# Reading a minibinder interface with threonylcarbamoyl-AMP synthase

The starting design was a 64-residue helical minibinder set against threonylcarbamoyl-AMP synthase from Cellvibrionales. All structures and binding outcomes described here were computed rather than measured.

Target sequence, possibly a single domain of the protein: MFYQKYNPSIAINVSIMRQGGVVAYPTEAVWGFGCDPYNNKAVKKIFALKQRDPGKGLILVAATMKQLSPYLTKINSQQRDQLEKTWPGPVTWLVPNNGSIPSWISGDFSSVALRVSAHPYVHDLCKAFGGPIVSTSANPQGKPAPRYRWQVCRYFNQSVYLDNIATGCVGNRQQPSEIRDLISGEIIR

Starting binder: MSDEELIKAAQELLKQMMPSAKVRKKYAKGIPDFIEGNAELFEEKLGPEGAKKLYEVMKKKENQ

Predicted structure:
Amino acid sequence: MFYQKYNPSIAINVSIMRQGGVVAYPTEAVWGFGCDPYNNKAVKKIFALKQRDPGKGLILVAATMKQLSPYLTKINSQQRDQLEKTWPGPVTWLVPNNGSIPSWISGDFSSVALRVSAHPYVHDLCKAFGGPIVSTSANPQGKPAPRYRWQVCRYFNQSVYLDNIATGCVGNRQQPSEIRDLISGEIIR
Amino acid sequence: MSDEELIKAAQELLKQMMPSAKVRKKYAKGIPDFIEGNAELFEEKLGPEGAKKLYEVMKKKENQ
């Protein structure tokens, strides 16, 4: 997979997110919304864009497992091995909440949804941002998750809550990430 | 509230929001932006005037 050494979209979107903005970016299967997970106003903009119940929570995506280490302090070695076998990759794990995640990310759940992405844009964005970012499909309620940048534009052209749409393309995966519960092992989707 | 009391209350809120010291360190440089992005929470804790005063205090420190 080819990584652009100089991608101005990364630097611009990192600056936007650090200032409390919302960006759209390509992932393995669909375009997603991202922001600083510790910026409450930015997260509220994402819920408004999606018309999503805040109680349903959001996913945090990272470039490396190390970026998620503050949230992984209460898992055992077997659970850690399961994460390592699937990450980087298209599996989102529901991890027991250790109290380090803002409540507006975990919603009504006692777990938090975490993923280390293999998509090069997501990797570079999270690496340059210096930590995990919010990840959720970039569609309003009731509309299909967008696979193309122009669909994000069509959905949100008039919105004041979306600050930038990255350049690039989604990966080859046709479905959003699989979600697995780390405690039970159950595949949720 | 004095500036000192405002800063102490804000530190308590930050610790509640970010129990991990590693996470708090990542946001230490950008405290005014953090306050602005979490204005409702700071206003709930300190009142609207307290939150505004805290932002101004922290902005001055950042510019020094």
């Amino acid at each position: 997979m080819f990584y652009q050494k100089y991608n101005p979209s990364i630097a611009i979107n990192v600056s936007i997110m650090r200032q409390g903005g919302v960006v759209a970016y390509p992932t393995e299967a669909v375009w997603g919304f991202g922001c600083d997970p510790y910026n409450n106003k930015a997260v509220k903009k994402i819920f408004a864009l999606k018309q999503r119940d805040p109680g349903k929570g959001l996913i945090l995506v990272a470039a490396t497992m190390k970026q998620l280490s503050p949230y992984l302090t209460k898992i055992n070695s077997q659970q850690r091995d399961q994460l390592e076998k699937t990450w980087p990759g298209p599996v989102t794990w529901l991890v027991p909440n250790n109290g380090s995640i803002p409540s507006w990310i975990s919603g009504d759940f006692s777990s938090v949804a975490l993923r280390v992405s293999a998509h090069p844009y997501v990797h570079d964005l999270c690496k340059a941002f210096g930590g995990p970012i919010v990840s959720t499909s970039a569609n309003p309620q009731g509309k299909p998750a967008p696979r193309y940048r122009w669909q994000v534009c069509r959905y949100f052209n008039q919105s004041v809550y979306l600050d930038n749409i990255a350049t690039g393309c989604v990966g080859n995966r046709q479905q959003p990430s699989e979600i697995r519960d780390l405690i039970s092992g159950e595949i949720i989707r | 509230m004095s500036d000192e009391e405002l800063i102490k209350a804000a530190q308590e809120l930050l610790k509640q929001m970010m129990p991990s010291a590693k996470v708090r360190k990542k946001y230490a440089k950008g405290i005014p932006d953090f306050i602005e992005g979490n204005a409702e929470l700071f206003e709930e804790k300190l009142g609207p005037e307290g939150a505004k005063k805290l932002y101004e205090v922290m902005k001055k420190k950042e510019n020094q």

The binder's third helix lay against the start of a target helix. Binder E36 hydrogen-bonded through its backbone to target K41, G37 made backbone-to-backbone hydrogen bonds with target N40 and K41, and N38 bonded to the backbone of target Y38 and N40. Binder E40 formed a salt bridge with target K44, while binder L41 and, from the first helix, M17 rested on target W104.

In the loop after the first helix, binder M18 touched target Y38 and P19 touched target S100. In the second helix, binder V23 met target Y38 and P70, and Y27 lay against target D36 and Y38, hydrogen-bonding to the aspartate.

Each variant was made from, and compared with, the best binder up to that point, called the parent sequence.

## M18I

Binder M18, the loop residue resting on target Y38, became isoleucine. The predicted effect was about neutral, and the parent sequence was kept. I18 still reached target Y38, although binder M17 lost contact with target W104. Either hydrophobic side chain seemed adequate beside the tyrosine ring.

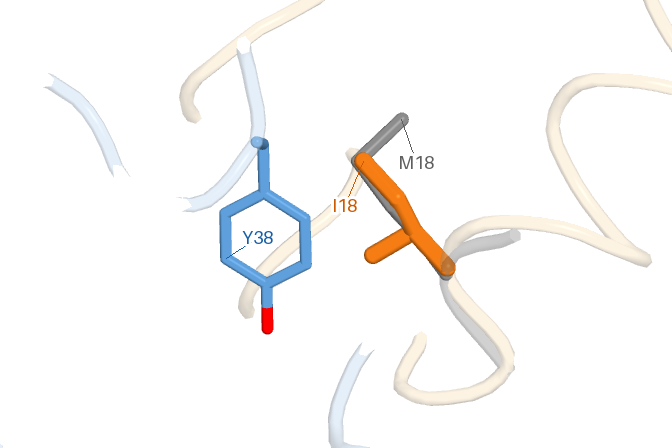
M18I beside target Y38, with the old side chain in gray, the new one in orange and the target in blue. Only one of the repeated predictions is pictured each time, with dashes for its possible hydrogen bonds; the text follows the consensus of the predictions, so the two can differ.

## F34V/N38L

In the third helix, binder F34 had only grazed target Y38, whereas N38 had bonded to the target backbone. With valine and leucine in their places, the variant came out far behind in the prediction. The binder sat differently, with V34 against target A11 and I12, and L38 against target P8 and A11. Leucine cannot make asparagine's side-chain hydrogen bonds, which may have cost the original placement, though F34V could also have contributed.

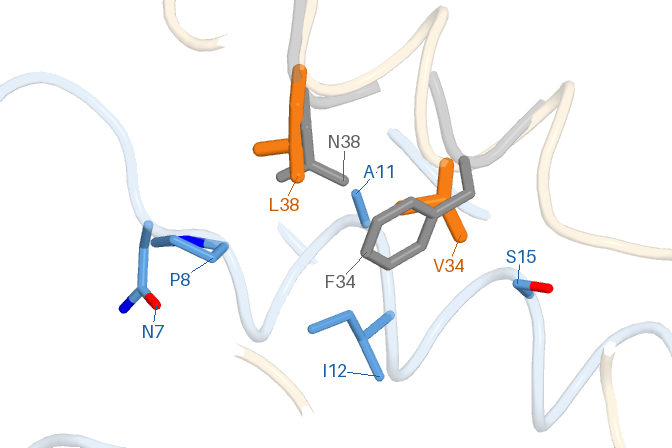
F34V/N38L near target P8, A11 and I12, with the old binder overlaid on the new pose.

## L41I

Binder L41, which leaned on target W104 from the third helix, was exchanged for its isomer. The modelled interaction got much stronger, and L41I entered the parent sequence.

I41 touched target N40 as well as W104. Elsewhere, binder K22 gained a hydrogen bond to the backbone of target K66, and binder M17 left target W104. Isoleucine branches closer to the backbone than leucine does, which probably fitted this surface better without adding volume.

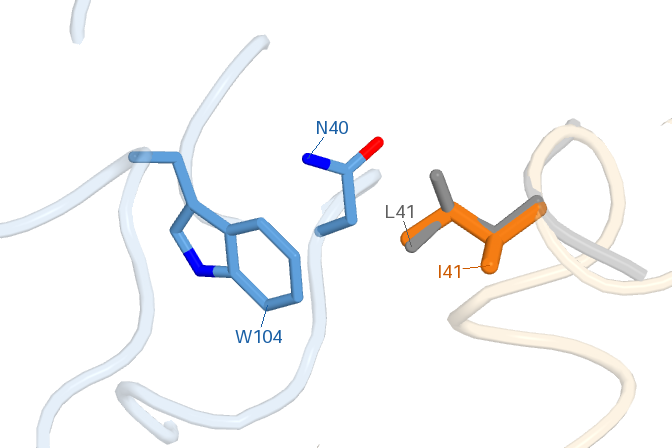
L41I with target N40 and W104.

## I31A

Binder I31, a third-helix residue with no lasting target contact, was shortened to alanine. The predicted effect was negative, so the mutation was dropped. A31 also stayed clear of the target, but binder K22 lost its hydrogen bonds to target K66 and S69. The isoleucine may have helped position the binder's helices, an indirect role that these contacts cannot establish.

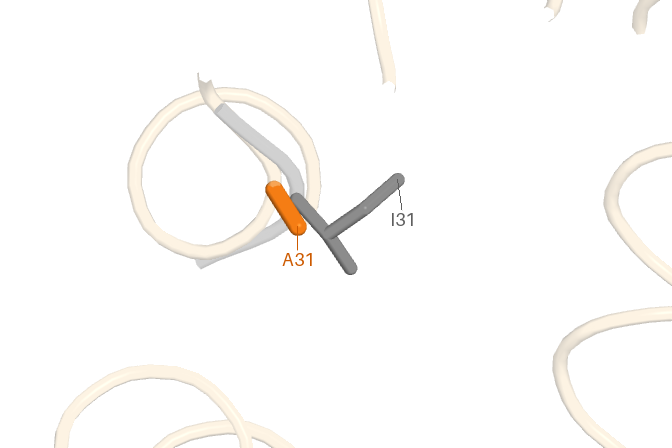
I31A, with no target residue near enough to be drawn.

## Y27D/D33Q

Binder Y27 in the second helix had bonded to target D36 and lain against target Y38, while D33 in the third had brushed target R18. Changing them to aspartate and glutamine made the modelled interaction much weaker, and the binder could not be placed reliably. Y27D was the likelier cause, since it removed an aromatic ring and brought a negative charge toward target D36, but it was not tested alone.

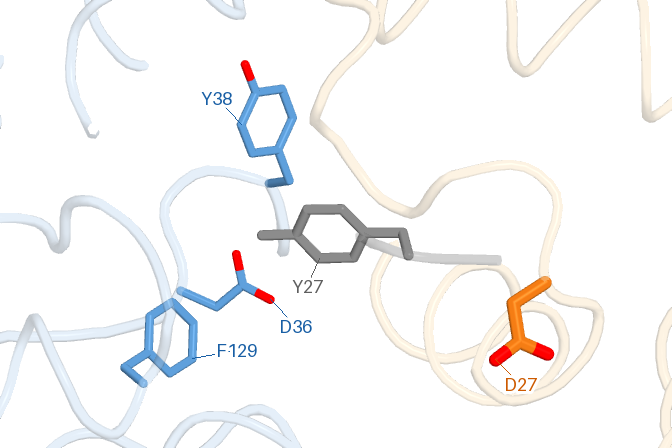
Y27D near target D36, Y38 and F129, with the variant overlaid on the earlier pose.

## D33Q/V57I

Binder D33, at the fringe of target R18, again became glutamine, this time alongside a mutation of V57, a fourth-helix residue without persistent target contact. The variant came out ahead in the prediction and became the parent sequence.

Q33 lay against target Q19 and hydrogen-bonded to its backbone, while I57 remained off the interface. Glutamine is longer than aspartate and can donate a hydrogen bond, which could explain the gain. A contribution from I57 within the binder was also possible.

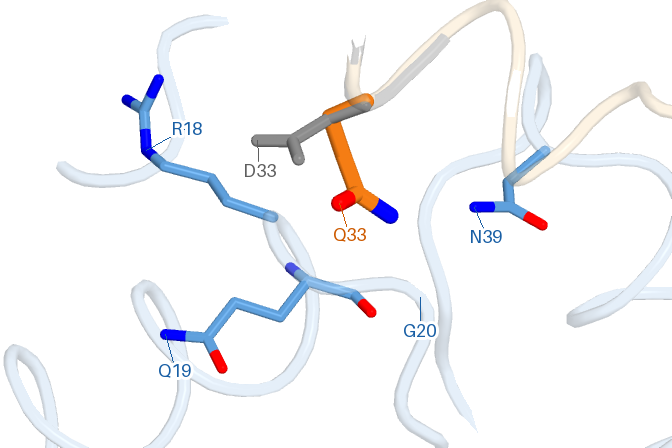
D33Q with target R18, Q19, G20 and N39.

## N38D/E40N

These third-helix mutations altered binder N38, bonded to the backbone of target Y38 and N40, and binder E40, paired with target K44. The predicted effect was strongly negative, and no dependable arrangement of the complex emerged. Aspartate lacks asparagine's hydrogen-bond donor, and neutral asparagine cannot form a salt bridge, so both attachments were plausibly damaged.

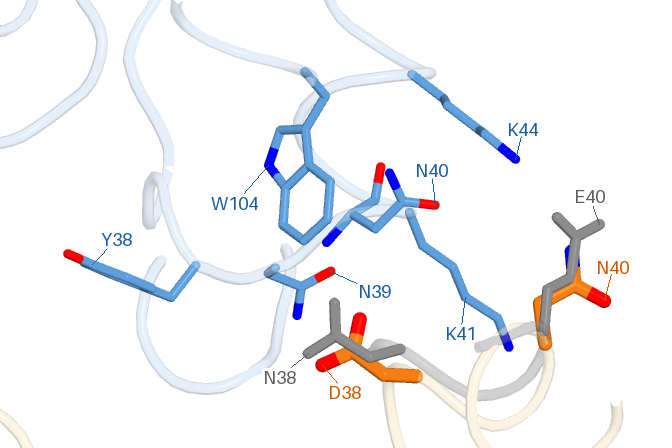
N38D/E40N overlaid on the earlier pose, near target Y38, N40 and K44.

## L14M/K26F

Binder L14 in the first helix had no regular target partner, while K26 in the second lay across target F129 and G130. With methionine and phenylalanine there, the modelled interaction got stronger, and both mutations were carried forward.

M14 stayed off the interface, and F26 covered the same target residues as the lysine had. An aromatic ring probably suited the target phenylalanine and the flat glycine backbone better than a flexible, charged chain did, although the two mutations were not separated.

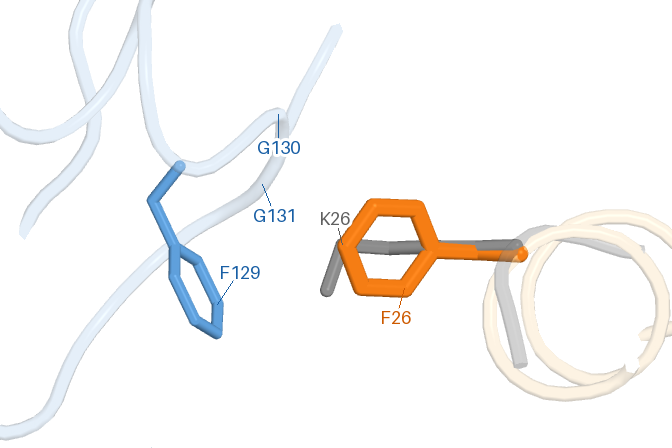
K26F with target F129, G130 and G131.

## P19L/K22A

Binder P19 had touched target S100 from the loop. K22, in the second helix, had rested on target P70 and hydrogen-bonded to target S69 and the K66 backbone. Their replacement by leucine and alanine left the variant far behind in the prediction.

L19 met target G99, and A22 scarcely reached target P70. Binder S20 gained a backbone hydrogen bond to target S100 and V23 reached target Y71, but I41 lost target N40. The new contacts apparently could not make up for losing the lysine's bonds, the proline's rigidity, or both.

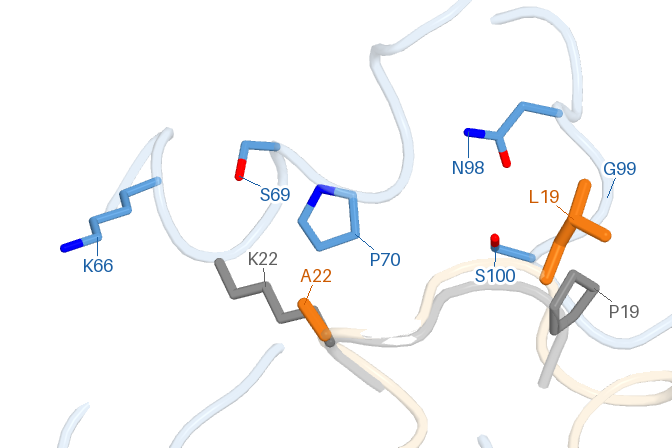
P19L/K22A with target K66, S69, P70, G99 and S100.

## E40R

Binder E40, the salt-bridge partner of target K44, became arginine. This single mutation had a large negative predicted effect and left the binder's position uncertain. The likely reason was the charge reversal, which replaced an attraction to the lysine with repulsion.

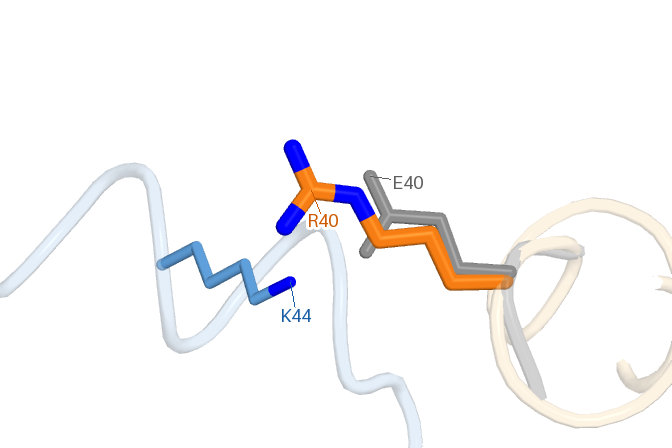
E40R beside target K44, with the variant overlaid on the earlier pose.

## S20P/K22R

Binder S20, a loop residue skimming target P70, became proline, and K22, bonded to target K66 and S69, became arginine. The modelled interaction got far weaker.

The binder shifted, and R22 now formed a salt bridge with target D36 and touched target Y38, while P20 had no stable partner. Binder P19 traded target S100 for Y38 and P70, Q33 settled against target Q19, and V23 lost target Y38 and P70. Arginine's different shape or proline's constraint on the loop may have driven the shift. A new salt bridge did not guarantee a better interface.

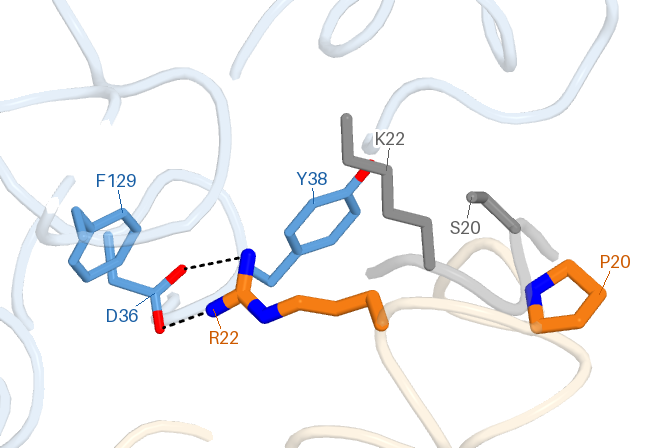
S20P/K22R near target D36, Y38 and F129, with the old binder overlaid on the new pose.

## G37A/E40D

Binder G37, whose backbone bonded to target N40 and K41, gained a methyl group, and E40, paired with target K44, was shortened. The variant came out far behind the parent sequence in the prediction.

D40 kept the salt bridge. A37 touched target N39 and kept the bond to target K41 but not to N40, and binder F26 lost target F129. Even a methyl group may have disturbed the close approach of the backbones, although the shorter acid could also have strained the fit.

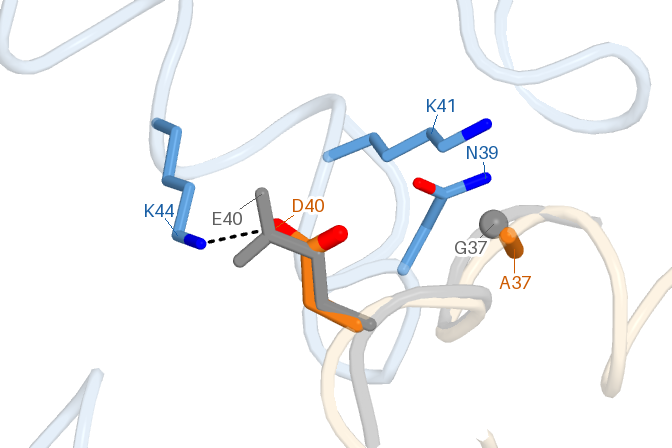
G37A/E40D with target N39, K41 and K44.

## M14L/G37M

Binder M14, off the interface, reverted to leucine, while G37, against the backbone of target N40 and K41, became methionine. The predicted effect was strongly negative, with no trustworthy placement of the binder. Leucine at position 14 had been compatible with the original pose, so crowding at position 37 was the more plausible cause.

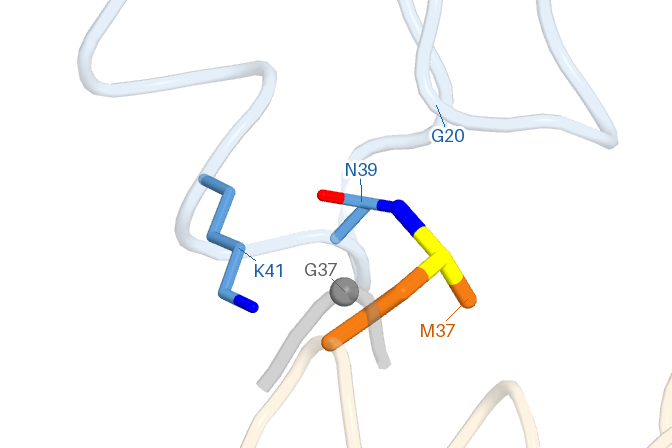
G37M with target G20, N39 and K41.

## N38D

Binder N38, bonded to the backbone of target Y38 and N40, was now changed to aspartate alone. The modelled interaction became much weaker, and the complex had no well-defined geometry. Because the two side chains are nearly the same size, this pointed to chemistry: an amide can donate hydrogen bonds to backbone carbonyls, whereas a carboxylate cannot and is costly to bury.

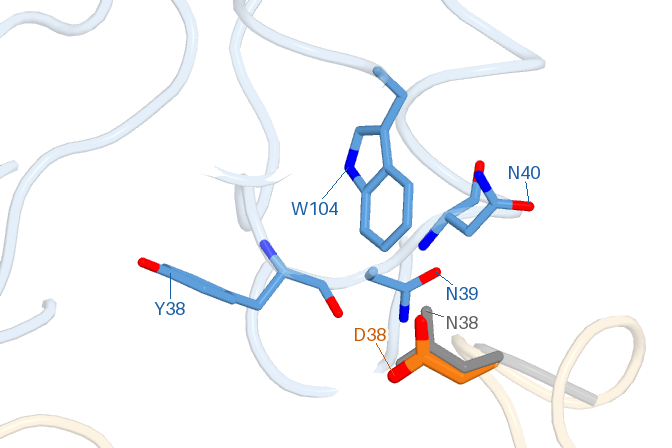
N38D overlaid on the earlier pose, near target Y38, N39, N40 and W104.

## Q33R/G37H

Binder Q33, by now only lightly touching target R18, Q19 and N39, became arginine, and G37, bonded to target N40 and K41, became histidine. In the prediction, the pair came out far behind.

R33 merely grazed target R18. H37 touched target Q19, hydrogen-bonded to target N39 and kept the backbone bond to target K41. Its bond to target N40 was gone, however, as was that of binder K22 to target K66. As with alanine, added side-chain contact seemed a poor trade for backbone pairing, though Q33R may have shared the blame.

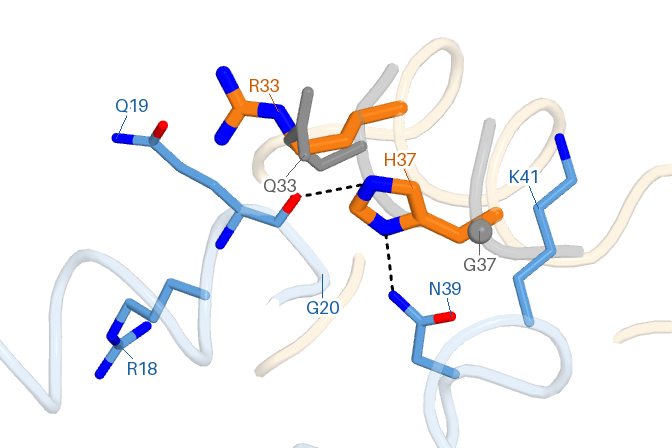
Q33R/G37H with target R18, Q19, N39 and K41.

## Y27I/G37D

Binder Y27, which engaged target D36 and Y38, became isoleucine, and G37, paired with the backbone of target N40 and K41, became aspartate. The predicted effect was large and negative, and the binder's location could not be settled. Losing the tyrosine's ring and hydroxyl, or forcing a charge into the glycine's tight space, could each have been responsible.

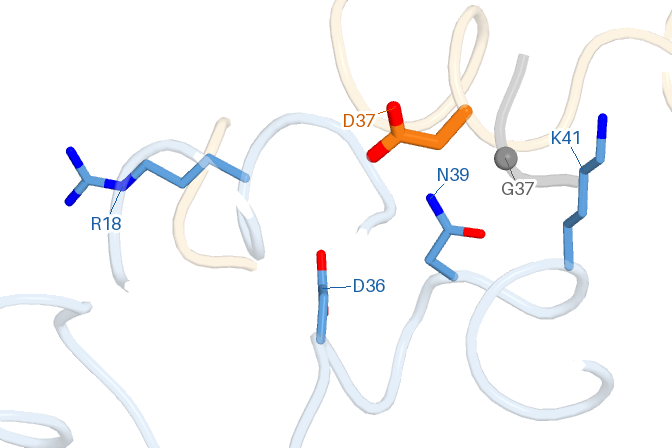
G37D with target R18, D36, N39 and K41.

## The resulting design

The best design carried L14M/K26F/D33Q/L41I/V57I. It came out far ahead of the start in the prediction, with a confidently modelled interface.

Final binder: MSDEELIKAAQELMKQMMPSAKVRKFYAKGIPQFIEGNAEIFEEKLGPEGAKKLYEIMKKKENQ

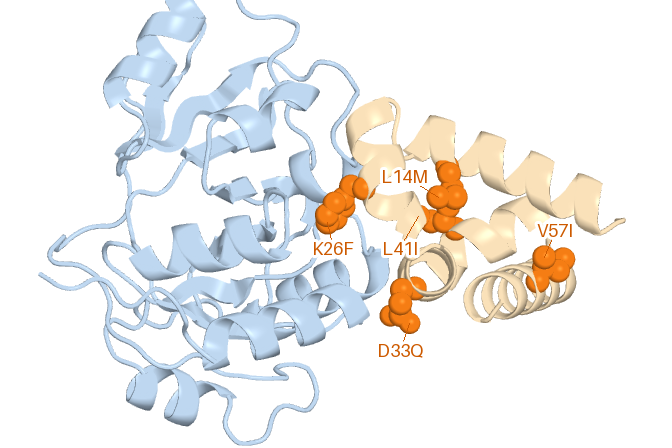
The final complex, with the target in pale blue, the binder in pale orange and the side chains that differ from the start as orange spheres.

## What this target wants from a binder

The predictions favored a close fit between the binder's third helix and target Y38 through K44. That meant glycine at binder position 37 for backbone pairing, asparagine at 38 for hydrogen bonds to the target backbone, glutamate at 40 opposite target K44, and isoleucine at 41 against target N40 and W104. Single mutations supported the last three choices, while the case for glycine rested on paired mutations, all strongly unfavorable.

On the second helix, the favored design had lysine at 22 reaching target K66 and S69, valine at 23 against target Y38 and P70, phenylalanine at 26 over target F129 and G130, and tyrosine at 27 bonded to target D36. It also had proline at 19 beside target S100 and glutamine at 33 on the rim. None of these was tested in isolation. Binder position 18 accepted either methionine or isoleucine.

The predictions argued against any side chain at binder position 37, an acid at 38 and a positive charge at 40, and more tentatively against replacing K22 or Y27. They also disfavored trimming binder I31 to alanine, even though it made no lasting contact with the target.